Side-chain replacements in a minibinder against a PAS domain-containing protein from Dongia sp.

The starting design was an 86-residue minibinder that could not be placed on its target, a PAS domain-containing protein from Dongia sp., with any certainty. All structures and binding outcomes described here were computed, and none came from an experiment.

Target sequence: MSGQTQHQVLRRETDVSRIASAVIRGVDAYWQSKRRGEALPSWSDIDPTEIPTLLPNLIVAGIEHDPLHIYYRLAGTLIVEFRGEITGHYLGQVPWSSPTGQANAREAFERVIASRAPLFGEVNIITTSGAPRRLFTGIWPLVRPADGVVDRCLAAEDYGDLTRADLA

Starting binder sequence: MTKKELLKELKKISKEIDKLIEELEKKKKKKAARIAKFMSLILKTAINFLEENLEEGDPEDEEVLDEPLMDLIKDFKQFKEEVKKN

Each candidate was made from the best design so far and compared with it. Replacements always refer to the binder.

The first candidate, p.Asn48Lys, was predicted to boost binding. The binder now took up a defined position, with Lys48, in its second helix, forming a salt bridge to target Glu85 and a hydrogen bond to the backbone of target Ala75. Lysine's length and positive charge probably supplied an anchor that asparagine could not. This became the best design so far.

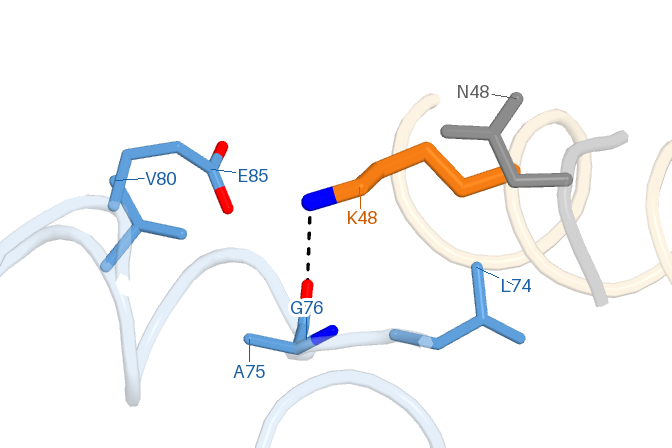
Replacement p.Asn48Lys near target Ala75 and Glu85, with the old side chain gray, the new one orange and target residues blue. Only one of the repeated predictions is pictured each time, with dashes for its possible hydrogen bonds; some don't hold up in repeat predictions, and the text doesn't count them.

For p.Thr45Val, the predicted effect was strongly negative. Thr45, also in the second helix, had rested against target Leu55, Pro56 and Gly76 and hydrogen-bonded to both the backbone and the side chain of target Thr77. With valine, the binder could no longer be placed reliably. Valine has nearly the shape of threonine but no hydroxyl, suggesting that shape alone was not enough here. Thr45 stayed.

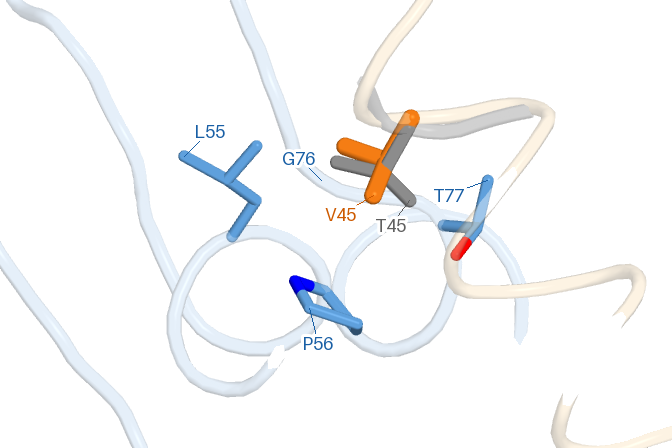
Replacement p.Thr45Val with target Leu55, Pro56, Gly76 and Thr77.

Together, p.Leu41Arg and p.Phe49Met were predicted to be harmful. In the second helix, Arg41 kept leucine's contacts with target Thr77, touched target Pro56 and added a salt bridge to target Glu81. Phe49 had occupied a hydrophobic patch formed by target Pro48, Leu55, Leu58, Val60 and Leu74, where methionine lost Leu58 and Val60 but reached Trp43. Thinner packing may have outweighed the salt bridge, though neither replacement could be blamed individually. Both were dropped.

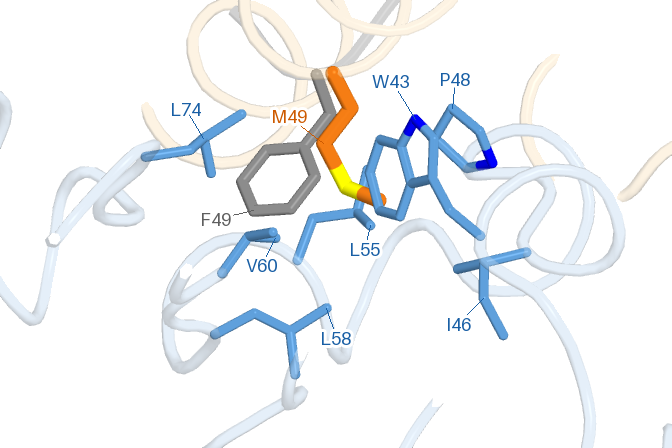
Replacement p.Phe49Met among target Trp43, Pro48, Leu55, Leu58, Val60 and Leu74.

The pair p.Glu67Asn and p.Leu72Phe had a positive predicted effect. Glu67, in a binder loop, had held its negative charge close to target Asp47 and Glu50. Asparagine removed that charge while still touching target Thr49. In the third helix, Phe72 gave up leucine's contact with target Pro52 and found no lasting partner. Relief of repulsion was the more obvious explanation, although the two changes were not separated. Both were carried forward.

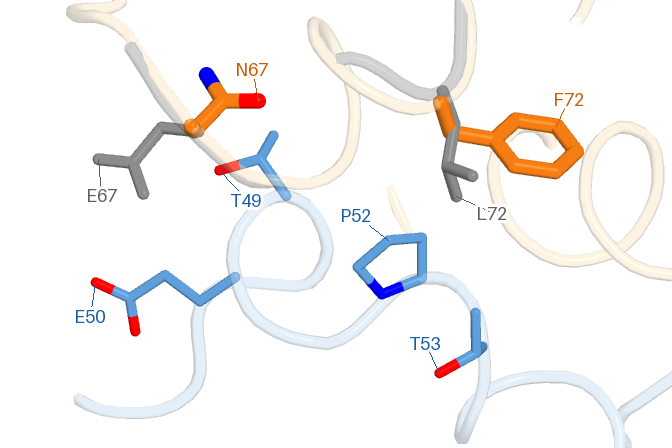
Replacements p.Glu67Asn and p.Leu72Phe with target Thr49, Glu50, Pro52 and Thr53.

Combining p.Phe49Ile with p.Glu56Gln was predicted to diminish binding sharply. Ile49 touched target Trp43, Pro48 and Leu74 but no longer reached Leu55, Leu58 or Val60. Farther along the second helix, neutral Gln56 merely grazed target Arg73 and Arg152, with which glutamate had formed salt bridges. Poorer filling of the hydrophobic patch and the lost charge pairing could each have contributed. Neither replacement was kept.

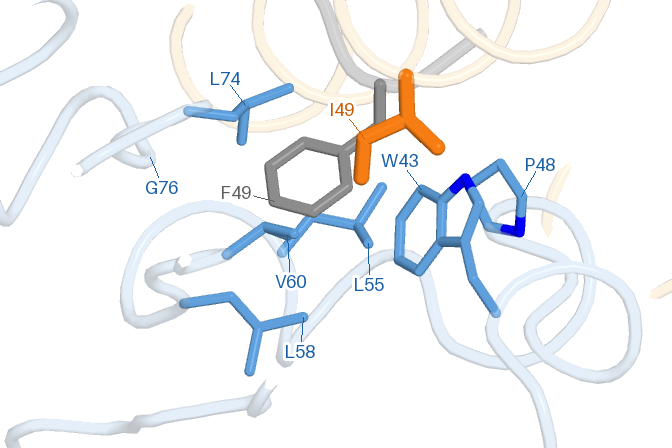
Replacement p.Phe49Ile with target Trp43, Pro48, Leu55, Leu58, Val60 and Leu74.

On its own, p.Ile42His was predicted to be harmful. Ile42, in the second helix, had lain across target Pro52, Thr53 and Pro56. Histidine gained a hydrogen bond to the backbone of Thr53 but lost touch with Pro52. Proline rings offer a nonpolar surface, which a compact aliphatic group probably matched better than a polar ring did. The candidate was set aside.

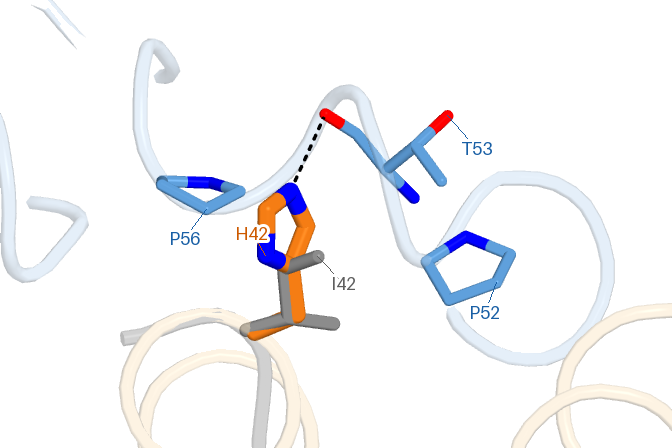
Replacement p.Ile42His beside target Pro52, Thr53 and Pro56.

The candidate carrying p.Phe38Trp and p.Lys48Glu was predicted to diminish binding. Phe38, in the second helix, had touched target Leu162, whereas tryptophan made no persistent contact. Glu48 only brushed target Leu74 and Ala75, losing lysine's hydrogen bond to Ala75 and its salt bridge to target Glu85. An acidic group can replace neither interaction, so the charge reversal was a plausible cause, though the tryptophan may have shared in it. Both were discarded.

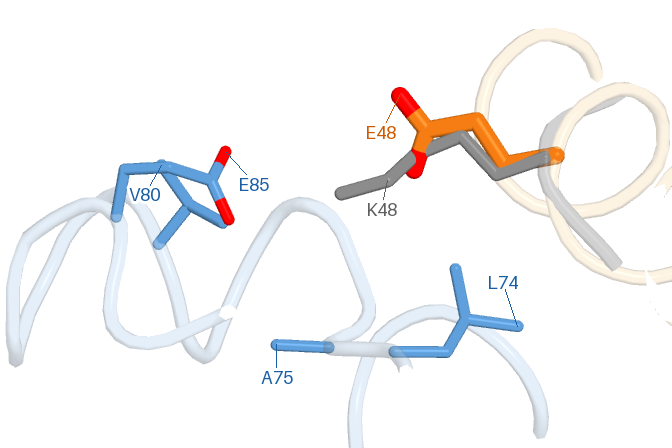
Replacement p.Lys48Glu near target Leu74, Ala75, Val80 and Glu85.

With p.Lys3Leu and p.Phe49Asn, the predicted effect was severely negative, and the binder lost its defined placement. Lys3, in the first helix, had formed a salt bridge with target Asp47, which leucine cannot do. Asparagine put a small polar amide where phenylalanine had covered the target's hydrophobic patch. That mismatch seemed the likelier cause, but it was not tested alone. The best design so far was unchanged.

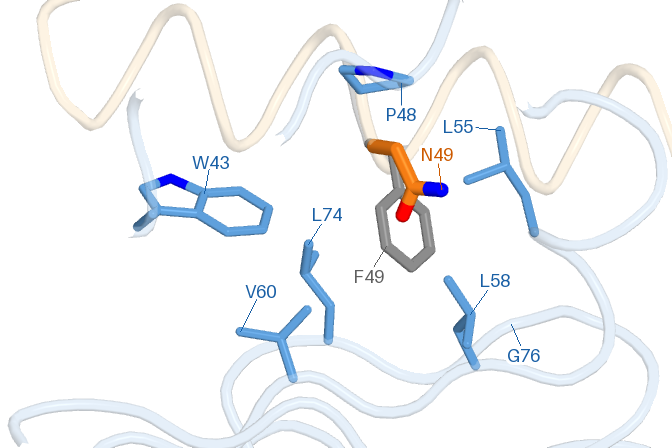
Replacement p.Phe49Asn, laid onto the earlier design's pose, with target Pro48, Leu55, Leu58, Val60 and Leu74.

The single replacement p.Glu52Tyr was predicted to boost binding greatly. Glu52, in the second helix, had touched target Trp43 and Leu74 and formed salt bridges with target Arg73 and Arg152. Tyrosine gave up the salt bridges and laid its ring against Trp43, Arg73 and Leu74, while binder Asn53 gained a hydrogen bond to Trp43. A broad aromatic face apparently suited this partly hydrophobic surface better than a charge did. The gain came despite the loss of the salt bridge between binder Lys3 and target Asp47. Tyr52 was retained.

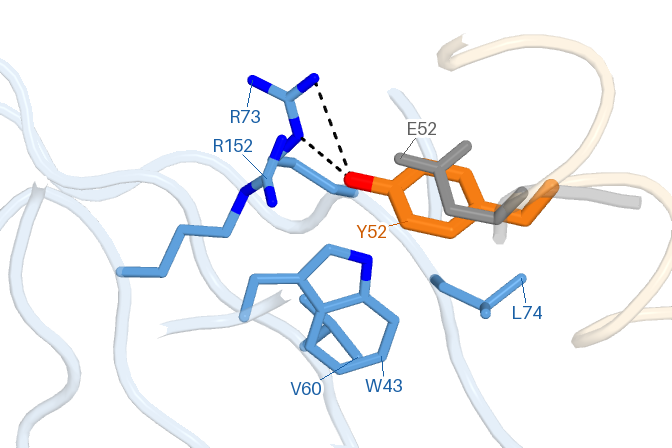
Replacement p.Glu52Tyr with target Trp43, Val60, Arg73, Leu74 and Arg152.

Pairing p.Phe49Met with p.Asn53Gln was predicted to be helpful. Met49 lost phenylalanine's contacts with target Trp43 and Val60 but held on to Pro48, Leu55, Leu58 and Leu74. In the same helix, the longer Gln53 exchanged the hydrogen bond to target Trp43 for one to the backbone of target Ile46, and nestled against Trp43 and Pro48. Binder Glu55 also gained a salt bridge to target Arg73. Methionine had earlier been part of a less favorable pair, so it may have depended on its neighbors or simply been tolerated. Both replacements were carried forward.

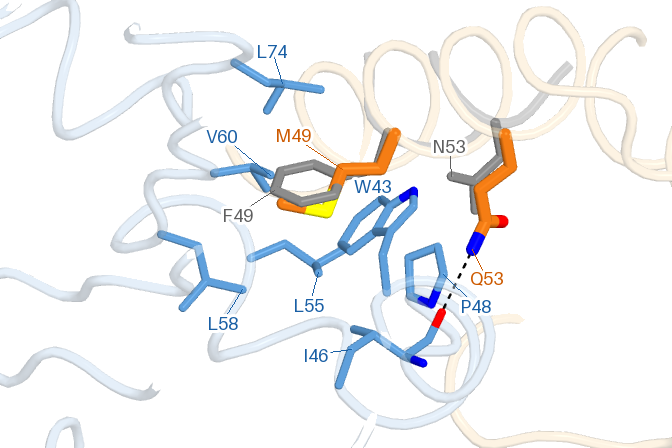
Replacements p.Phe49Met and p.Asn53Gln with target Trp43, Ile46, Pro48, Leu55, Leu58 and Leu74.

The predicted effect of p.Leu6Phe with p.Ile42Val was positive. Position 6, in the first helix, only skimmed target Thr49 with either side chain. Val42 kept target Pro52 and Pro56 but released Thr53, which binder Phe38 and Phe72 now touched, with Phe72 also reaching Pro52. The smaller valine may have let these rings settle closer, although a contribution from Phe6 could not be excluded. This became the best design so far.

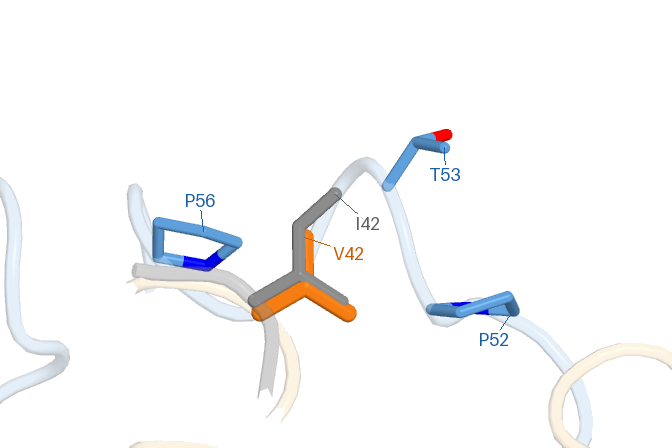
Replacement p.Ile42Val beside target Pro52, Thr53 and Pro56.

The replacement p.Leu41Gln was predicted to be harmless, leaving binding about the same. Like leucine, glutamine touched target Pro56 and Thr77 and hydrogen-bonded to Thr77 through its own backbone. Its amide added a hydrogen bond to target Glu81, perhaps worth little more than the bonds to water it displaced. With no clear gain, Leu41 remained.

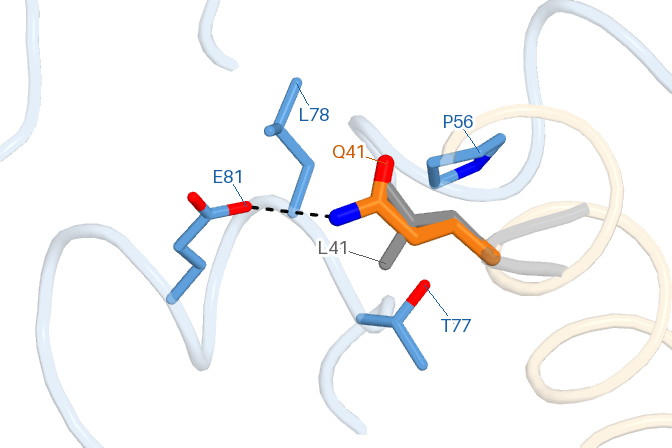
Replacement p.Leu41Gln with target Pro56, Thr77, Leu78 and Glu81.

Introducing p.Phe38Ile and p.Val42Trp was predicted to be very harmful. Ile38 lost phenylalanine's contact with target Thr53. Trp42 touched target Thr53 and Pro56 but not Pro52, and binder Leu69 and Phe72 also came away from Pro52, with Phe72 leaving Thr53 too. The bulky tryptophan may have wedged the third helix off the target, though the share of Ile38 was unknown. Neither was adopted.

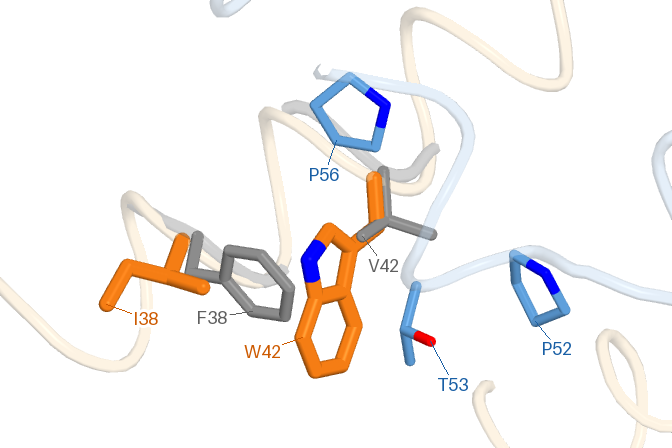
Replacements p.Val42Trp and p.Phe38Ile with target Pro52, Thr53 and Pro56.

A large negative effect was predicted for p.Thr45Leu. Leucine still touched target Leu55 and Gly76 but could not make threonine's hydrogen bonds to target Thr77. Binder Lys48 also lost its hydrogen bond to target Ala75, and binder Met49 slipped off target Leu55 and Leu58. The larger, nonpolar side chain seemed to disturb its neighbors as well as its own site. Thr45 was kept.

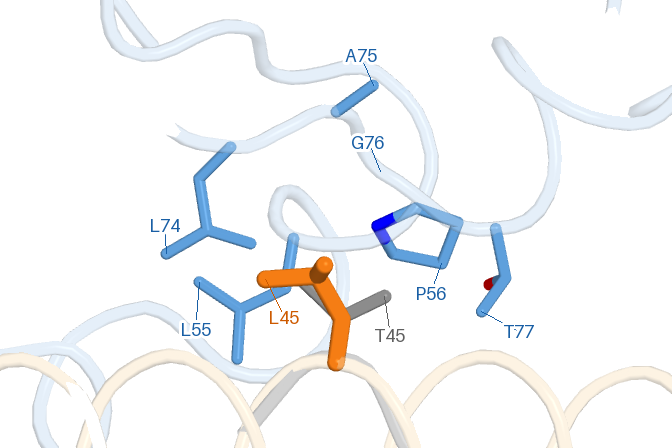
Replacement p.Thr45Leu with target Leu55, Ala75, Gly76 and Thr77.

The replacement p.Thr45Asn was predicted to diminish binding markedly. Asparagine preserved the hydrogen bonds to target Thr77 and the contact with Leu55, but leaned on Pro56 and Thr77 instead of Gly76. Binder Leu41 lost its hold on Thr77, and binder Val42 left Pro56. Taken with the valine and leucine results, this suggested that the site needed both threonine's hydrogen bonding and its compact shape. The candidate was dropped.

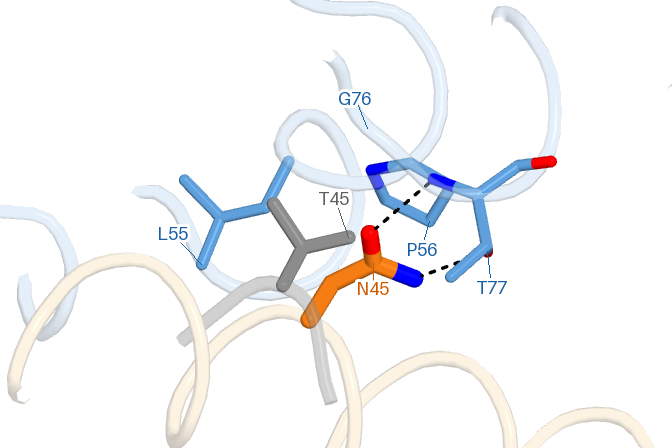
Replacement p.Thr45Asn with target Leu55, Pro56, Gly76 and Thr77.

The best design overall carried p.Leu6Phe, p.Ile42Val, p.Asn48Lys, p.Phe49Met, p.Glu52Tyr, p.Asn53Gln, p.Glu67Asn and p.Leu72Phe. It was predicted to bind far better than the starting design, through a confidently modelled interface.

Final binder sequence: MTKKEFLKELKKISKEIDKLIEELEKKKKKKAARIAKFMSLVLKTAIKMLEYQLEEGDPEDEEVLDNPLMDFIKDFKQFKEEVKKN

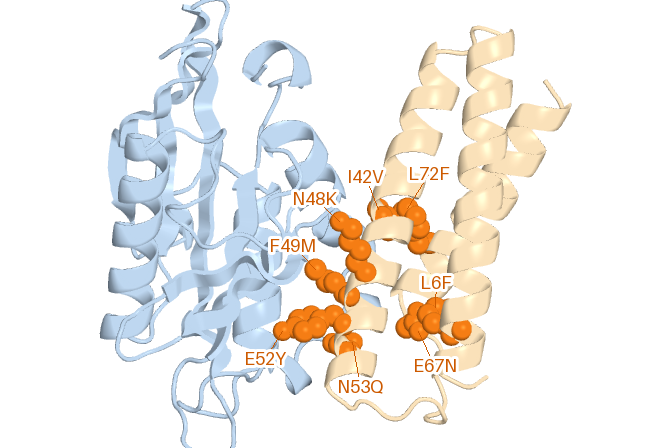
The whole final complex, with the target pale blue, the binder pale orange and side chains that differ from the start as orange spheres.

For this target, the predictions favored an interface carried by the binder's second helix. The clearest preferences were threonine at 45, bonded to target Thr77, lysine at 48, reaching target Ala75 and Glu85, and tyrosine at 52, lying against target Trp43, Arg73 and Leu74 and, in the final model, hydrogen-bonded to Arg152. Position 49 appeared to need a sizeable hydrophobic side chain, phenylalanine or methionine, for the patch around target Leu55, Leu58 and Leu74. Position 42 suited a compact aliphatic one against target Pro52 and Pro56, while 41 accepted leucine or glutamine.

With less direct evidence, the predictions also favored glutamine at 53 by target Ile46, glutamates at 55 and 56 facing target Arg73 and Arg152, and a neutral residue at 67 near the target's acidic Asp47 and Glu50, with the third helix resting on target Pro52. They argued against valine, leucine or asparagine at 45 and histidine at 42. From paired changes only, they also discouraged tryptophan at 42, glutamate at 48, and isoleucine or asparagine at 49. A new hydrogen bond or salt bridge did not by itself ensure better predicted binding, particularly when nearby packing was lost.